Designing a nanobody against a DUF6455 domain protein

The target is a DUF6455 domain-containing protein from Alphaproteobacteria, and the sequence used here may be one domain of it.

Target sequence: MLGKNTLKRHAELVDQMATHVGVDLEDAAIGGDVSIDQISDAVLRCRDCSNPDHCAQFLAQSAQDQKTPEYCRNTALFDRLTSLSESKHDG

The binder is a nanobody of 120 residues, with binding loops CDR1, CDR2 and CDR3. Both chains are numbered sequentially, without an antibody numbering scheme.

Starting design: QVQLQESGGGLVQPGGSLRLSCTASESIASMKRIGWYRQISGKERELVARIGKLLGYLDYSDSVKGRFTITRDNTKNTVYLQMNSLKRGDTAVYYCNAILFRRGRKVNIWGQGTQVTVSS

Predicted starting complex, target first:
Amino acid sequence: MLGKNTLKRHAELVDQMATHVGVDLEDAAIGGDVSIDQISDAVLRCRDCSNPDHCAQFLAQSAQDQKTPEYCRNTALFDRLTSLSESKHDG
Amino acid sequence: QVQLQESGGGLVQPGGSLRLSCTASESIASMKRIGWYRQISGKERELVARIGKLLGYLDYSDSVKGRFTITRDNTKNTVYLQMNSLKRGDTAVYYCNAILFRRGRKVNIWGQGTQVTVSS
């Protein structure tokens, strides 16, 4: 049976991956760039990922680039959010 | 300019203990995460332990689980790494690291490092 720790782990990985690519997910939600439903969908996509241990290890080592691994199912979300953040900086 | 100042490194015998401190020039309560990396001579910098702001998660490398404990004291703007049961393989320069967001931009801050040497 999937426990509360498993769901929490995937939520942590989503937040950690967002931070890795330069997205402050909490601020994006407050600013309306991402909804709570979209965050919930991202967590569910991460829960369905077969590579959570590799993701955790990647994030532990990751200071070298700001790209998601090829298997990450949330890359499109993070690309959109980074583009929105860059537009606000330039604006 | 956020600054991180480490202290507490030194020489210790195998099986001994040390406590590292990292004091930030700004509030650590608002940092996205703060923790410790180390660089063993001839190797790349590796995660030791870190504390995240959201969800309060704690990350430890497998090599230190059960021996090292990271804690934070927001009133002193300080994070601690208690290192117990030290082994010669823990010899490294230990760096404090913090990530925060400022005006939507990720800021990655490193301390200057503190040497930990474990030798008999």

The site on the target runs along a helix bearing K8, A11, E12, D15, Q16, T19 and H20, through a loop from G22 to D24, and on to L25 and E26. It also takes in patches around A60 and around S85 and H89. Every structure and every effect on binding described here is computed, not measured. Each variant is made from the running best and compared with it, beginning with the starting design.

Problem. What happens to predicted affinity when the binder receives L to S at position 55 in CDR2, with F to E at 101 and G to Y at 104 in CDR3?

Solution. Predicted affinity falls sharply, and the variant cannot be placed reliably on the target. In the starting design, L55 rests against target A11 and E12, F101 covers target T19 and G22 to D24, and the backbone of G104 hydrogen-bonds to target S85. Glutamate at 101 would put negative charge near target D24, a plausible liability, though any of the substitutions could be responsible.

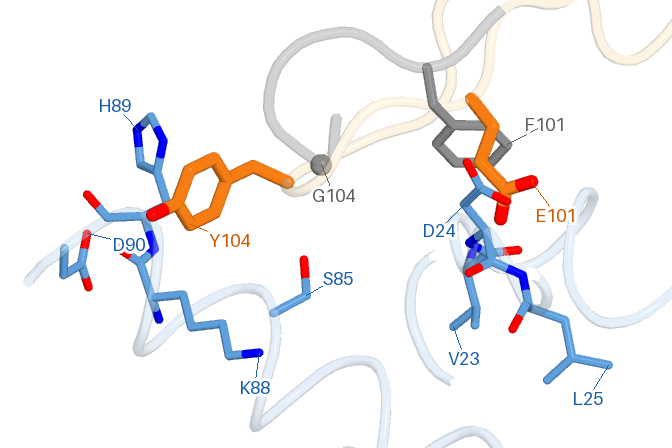
G104Y and F101E are laid onto the earlier pose near target D24, S85 and H89, with old side chains gray, new ones orange and target residues blue. Throughout, dashed lines are the polar contacts of just the one model drawn; the discussion ignores those that don't recur across predictions.

Problem. Should the variant with G to S at position 52, in CDR2, be expected to bind worse than the running best?

Solution. No, it should bind better. Glycine makes no steady contact, whereas the serine hydroxyl hydrogen-bonds to target E12. Binder R33 also gains salt bridges to target E12 and D15, while binder R50 loses its bond to the backbone of target L59. A small donor seems well suited to the nearby carboxylate. This variant becomes the running best.

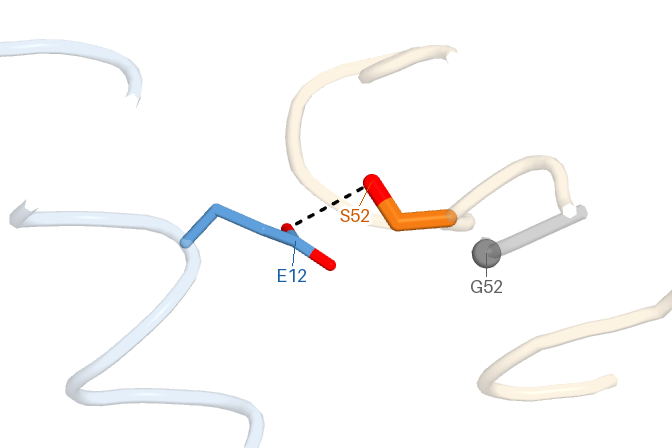
G52S is shown with target E12.

Problem. What consequence do L to D at position 54 and Y to F at 57, in CDR2, and K to E at 106, in CDR3, have for modelled binding?

Solution. Modelled binding becomes much weaker, with no dependable pose. Beforehand, binder L54 grazes target D15 and E26, Y57 lies against target R9 and E12, and K106 hydrogen-bonds to the backbone of target T19 and H20. Aspartate would face acidic neighbours, and glutamate cannot donate hydrogen bonds as lysine does. Either could contribute to the loss.

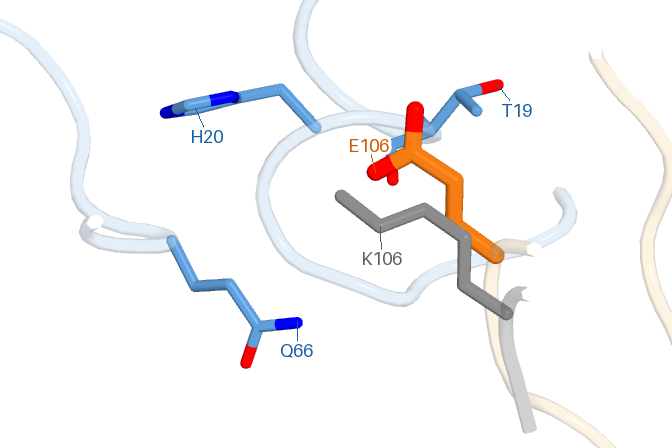
K106E is shown with target T19, H20 and Q66.

Problem. Does R to K at position 33, in CDR1, leave predicted binding unchanged?

Solution. No, predicted binding goes far down, and no reliable pose emerges. Binder R33 forms salt bridges with target E12 and D15, leans on Q16 and hydrogen-bonds to T19. Lysine keeps the charge but lacks the broad guanidinium group that can serve several partners at once. Positive charge alone is apparently not enough here.

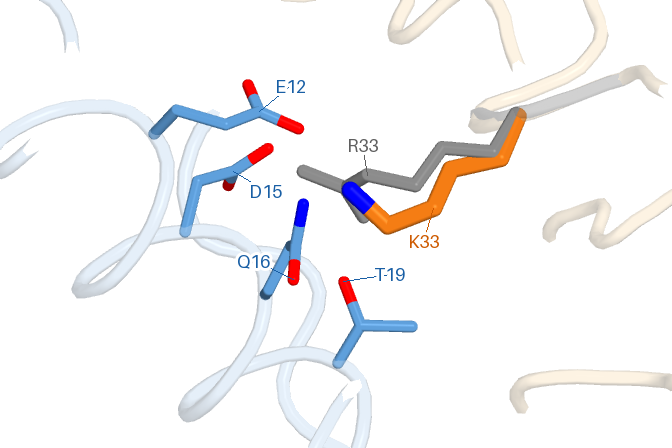
R33K is laid onto the earlier pose beside target E12, D15, Q16 and T19.

Problem. Would R to W at position 33, S to K at 52 and L to M at 55 likely compromise the binder's hold on the target?

Solution. Yes, the predicted hold is much weaker. Tryptophan sits against target Q16 and T19 but gives up arginine's salt bridges. K52 trades serine's hydrogen bond for a salt bridge with target E12, and M55 loses leucine's contact with target A11 and E12. Binder Y37 also lets go of target A60, and binder K53 of target E26. The bulkier residues may disturb the fit more than the new ion pair can repay.

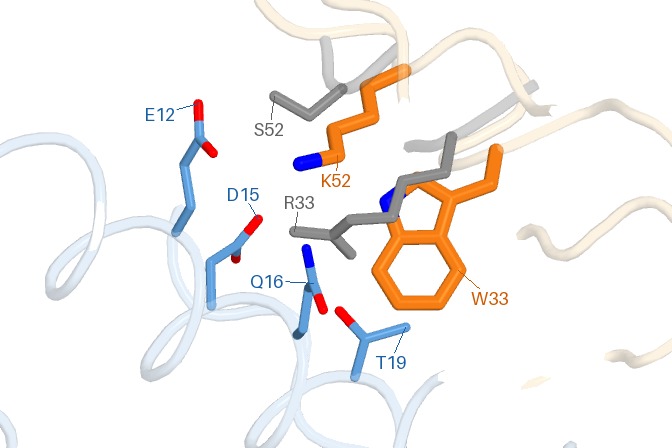
R33W and S52K are shown with target E12, D15, Q16 and T19.

Problem. Is this binder improved by L to H at position 54?

Solution. It appears not; predicted binding is about the same. Leucine only brushes target D15 and E26, while histidine lies against E26 and hydrogen-bonds to it. Binder L55 also picks up target K8. The added contacts bring no clear gain, for reasons the structure does not show, and the running best keeps leucine.

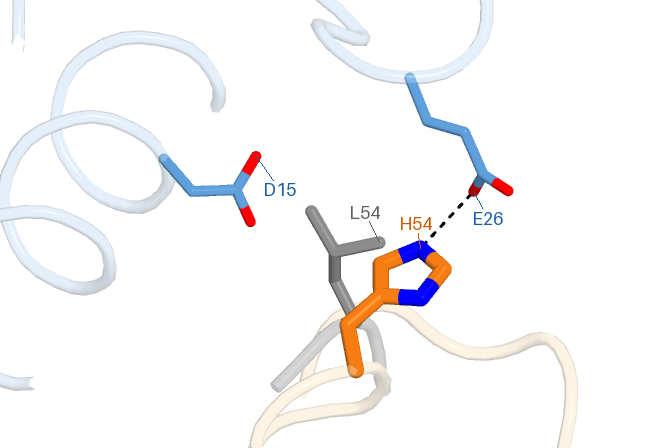
L54H is shown with target D15 and E26.

Problem. What happens to predicted affinity with Y to H at position 57 and D to N at 59, in CDR2, and F to W at 101?

Solution. Predicted affinity falls steeply, and the pose becomes uncertain. The substitutions alter binder Y57 against target R9 and E12, D59 with its hydrogen bond to target Q16, and F101 over the target loop. Each looks conservative, but a larger ring at 101 might fit that loop poorly. Their separate effects are unknown.

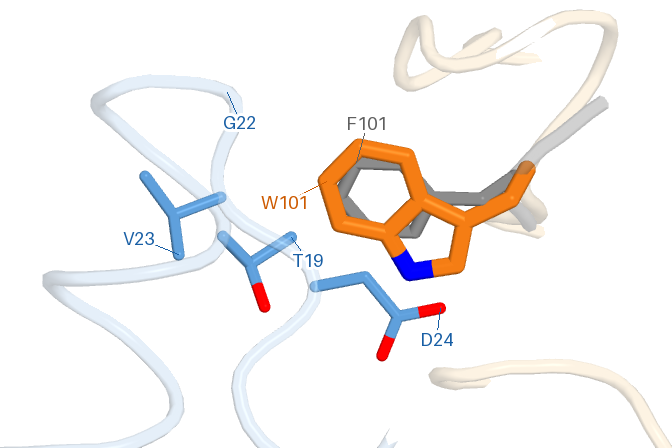
F101W is laid onto the earlier pose beside target T19, G22, V23 and D24.

Problem. Should the variant with R to K at position 33, Y to H at 57 and G to A at 104 be expected to bind worse than the running best?

Solution. Yes, far worse, with no trustworthy pose predicted. Lysine at 33 is already known to produce this result alone, so losing arginine's bonds to target E12, D15 and T19 could account for it. Little can be learned about replacing binder Y57, or G104, which only skims target G22, S85 and H89.

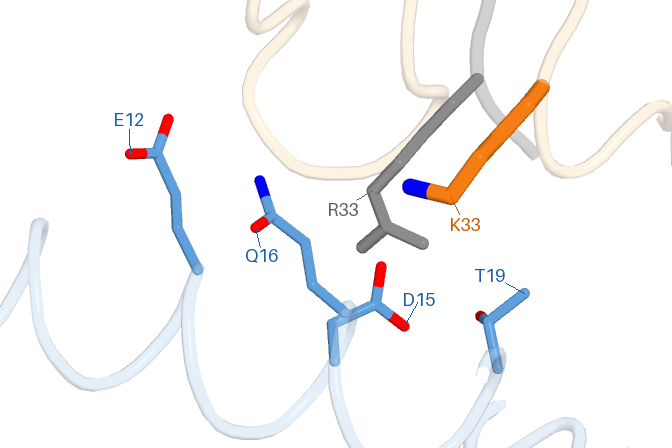
R33K is shown with target E12, D15, Q16 and T19.

Problem. What consequence do R to L at position 33, Y to T at 57 and V to L at 107, in CDR3, have for modelled binding?

Solution. Modelled binding becomes stronger. L33 gives up arginine's polar bonds and simply rests against target Q16. T57 keeps tyrosine's contact with target E12 and adds a hydrogen bond to it, while neither residue at 107 touches the target steadily. Binder K32 settles against target T19 and D24, and Y37 against target A60, although binder L55 leaves target A11 and D59 loses its bond to Q16.

Arginine at 33 is therefore dispensable in this combination. Perhaps threonine takes over at E12 while leucine allows a closer fit, but no single substitution can be credited. All three are carried forward with S52 as the running best.

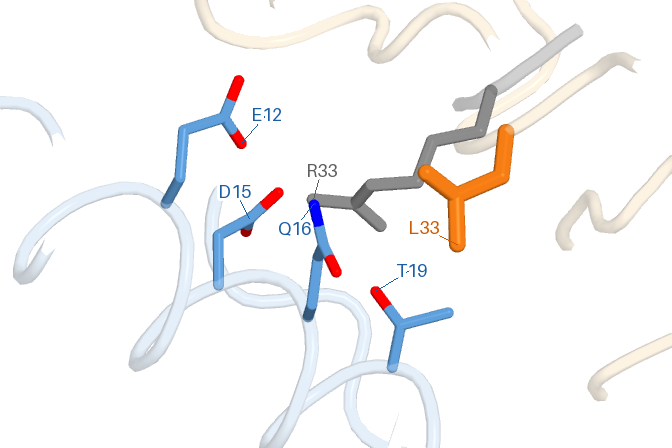
R33L is shown with target E12, D15, Q16 and T19.

Problem. Do K to G at position 32, in CDR1, L to F at 54 and L to V at 55 leave predicted binding unchanged?

Solution. No, predicted binding goes down greatly, and the pose shifts. Glycine removes the salt bridges from binder K32 to target D15 and D24. F54 moves from target E12 and D15 toward L25 and E26, V55 moves from K8 to A11, E12 and D15, and both make backbone hydrogen bonds to D15. Binder T57 loses its bond to E12. The new contacts probably cannot replace a lysine that joins the target helix to its loop, though that substitution is not isolated.

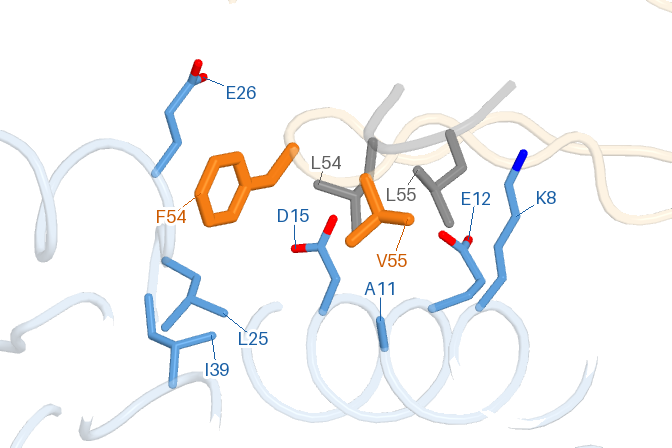
L54F and L55V are shown with target K8, A11, E12, D15, L25 and E26.

Problem. Would K to Y at position 53, L to K at 54 and L to K at 55, all in CDR2, likely compromise the binder's hold?

Solution. Yes, the computed hold weakens severely. Tyrosine loses the salt bridge from binder K53 to target E26. K54 takes over that partner and K55 pairs with target D15, replacing the leucine contacts along the helix. Meanwhile binder L33 comes away from target Q16, and Y37 rests less closely on A60. Adding positive charge at this acidic surface seems of little use when the surrounding fit loosens.

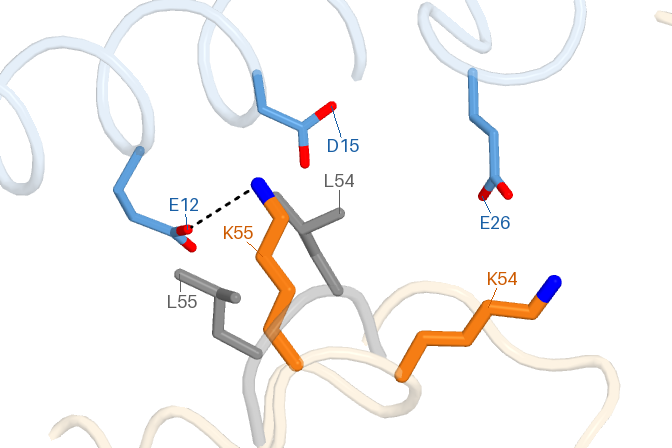
L54K and L55K are shown with target E12, D15 and E26, with the old binder laid onto the new pose.

Problem. Is this binder improved by L to M at position 33, T to Y at 57 and L to V at 107?

Solution. It appears not; predicted binding worsens. Methionine meets target Q16 as leucine does, and position 107 still has no steady contact. Tyrosine touches target E12 without threonine's hydrogen bond, and the close contacts gained earlier by binder K32 and Y37 recede. This supports a role for T57 without proving it.

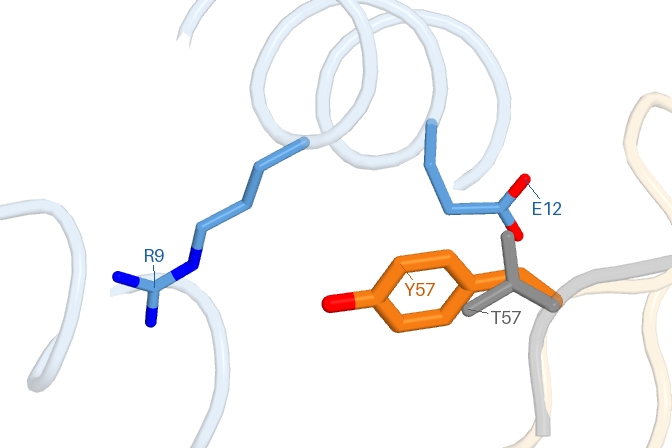
T57Y is shown with target R9 and E12.

Problem. What happens to predicted affinity with L to V at position 54 alone?

Solution. Predicted affinity falls. Leucine lies against target E12 and D15, whereas the shorter valine only just reaches D15. Since histidine is tolerated in an earlier design, reach may matter more here than strictly nonpolar chemistry.

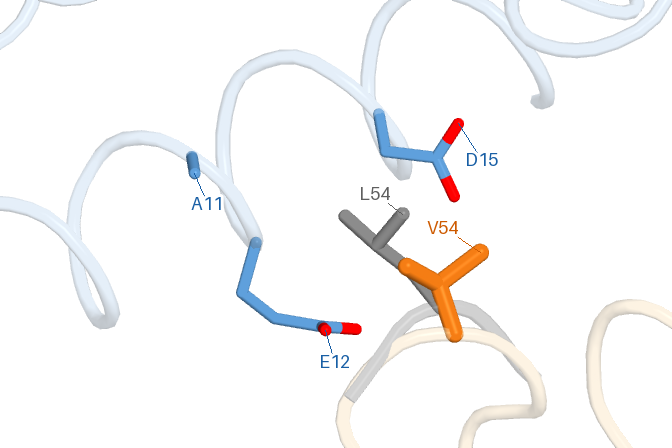
L54V is shown with target A11, E12 and D15.

Problem. Should the variant with L to V at position 54, L to D at 55 and D to Q at 59 be expected to bind worse than the running best?

Solution. Yes, much worse. V54 touches target D15 but not E12, D55 stays against target K8, and Q59 turns a faint contact with target Q16 into a hydrogen bond. Binder T57, however, loses its bond to E12. The predicted drop exceeds that for valine alone, perhaps because aspartate adds negative charge near the acidic helix.

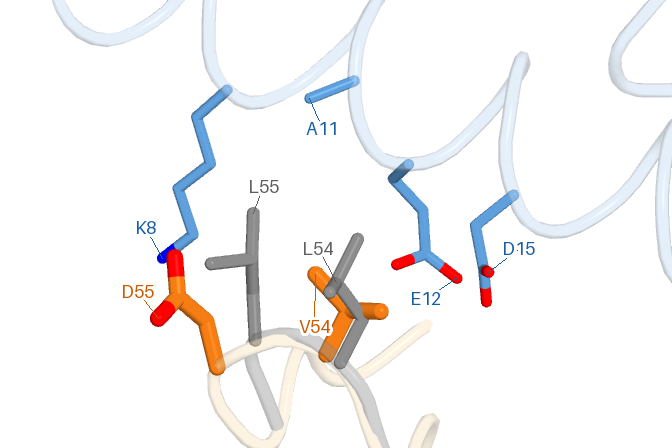
L54V and L55D are shown with target K8, A11, E12 and D15.

Problem. What consequence do K to N at position 53, F to E at 101 and G to Q at 104 have for modelled binding?

Solution. Modelled binding becomes far weaker, and the binder has no reliable placement. Asparagine cannot keep lysine's salt bridge to target E26, glutamate replaces the ring covering the target loop, and glutamine adds bulk where glycine skims target S85 and H89. Both variants with E101 fare badly, but both also change position 104, so the cause stays open.

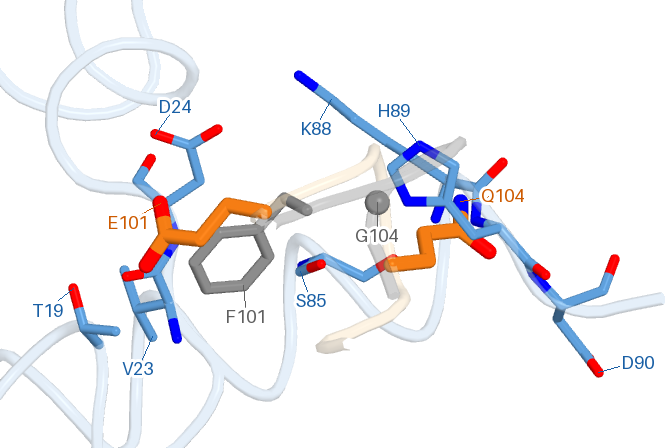
F101E and G104Q are laid onto the earlier pose near target T19, V23, D24, S85 and H89.

Problem. Does R to M at position 50, in CDR2, leave predicted binding unchanged?

Solution. No, predicted binding goes down sharply, and the pose shifts. Binder R50 hydrogen-bonds to target Q16 and the backbone of L59, while methionine makes no steady contact. Binder L58 moves against Q16, but L33 leaves it and Y37 loses its bond to the backbone of target A60. Arginine's long reach and hydrogen-bond donors appear to hold the binder across these two parts of the site.

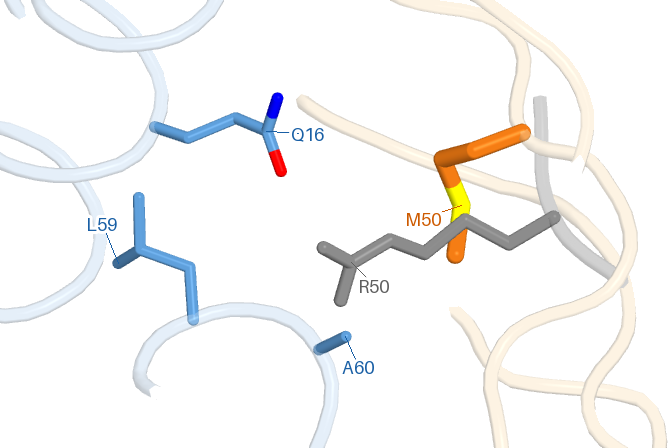
R50M is shown with target Q16, L59 and A60.

The best design overall carries G to S at position 52, R to L at 33, Y to T at 57 and V to L at 107. It is predicted to bind far better than the starting design, with a confidently modelled interface.

Final design: QVQLQESGGGLVQPGGSLRLSCTASESIASMKLIGWYRQISGKERELVARISKLLGTLDYSDSVKGRFTITRDNTKNTVYLQMNSLKRGDTAVYYCNAILFRRGRKLNIWGQGTQVTVSS

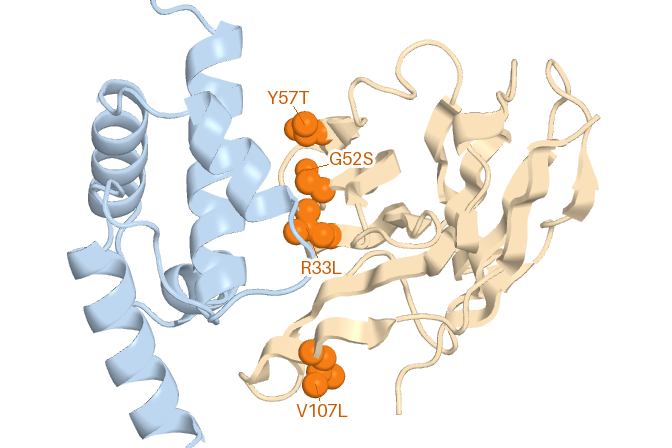
The whole final complex shows the target in pale blue and the binder in pale orange, with side chains that differ from the start as orange spheres.

The predictions favor small hydrogen-bond donors facing target E12, serine at binder position 52 and probably threonine at 57. They favor arginine at 50 to span target Q16 and L59, and a side chain as long as leucine at 54 against E12 and D15. Leucine at 33 suits target Q16 in the company of T57 and L107.

On evidence from combined substitutions, they also favor keeping binder K32 for target D15 and D24, K53 for E26, L55 beside K8, K106 for the backbone of T19 and H20, and F101 over the loop from G22 to D24. Framework residues Y37, L47 and W110, never varied, complete the interface at target A60 and S62.

The predictions argue against lysine in place of arginine at 33, methionine at 50 and valine at 54, and less directly against new acidic residues near the target's carboxylates. Extra salt bridges do not ensure better predicted binding when they come at the cost of the existing fit.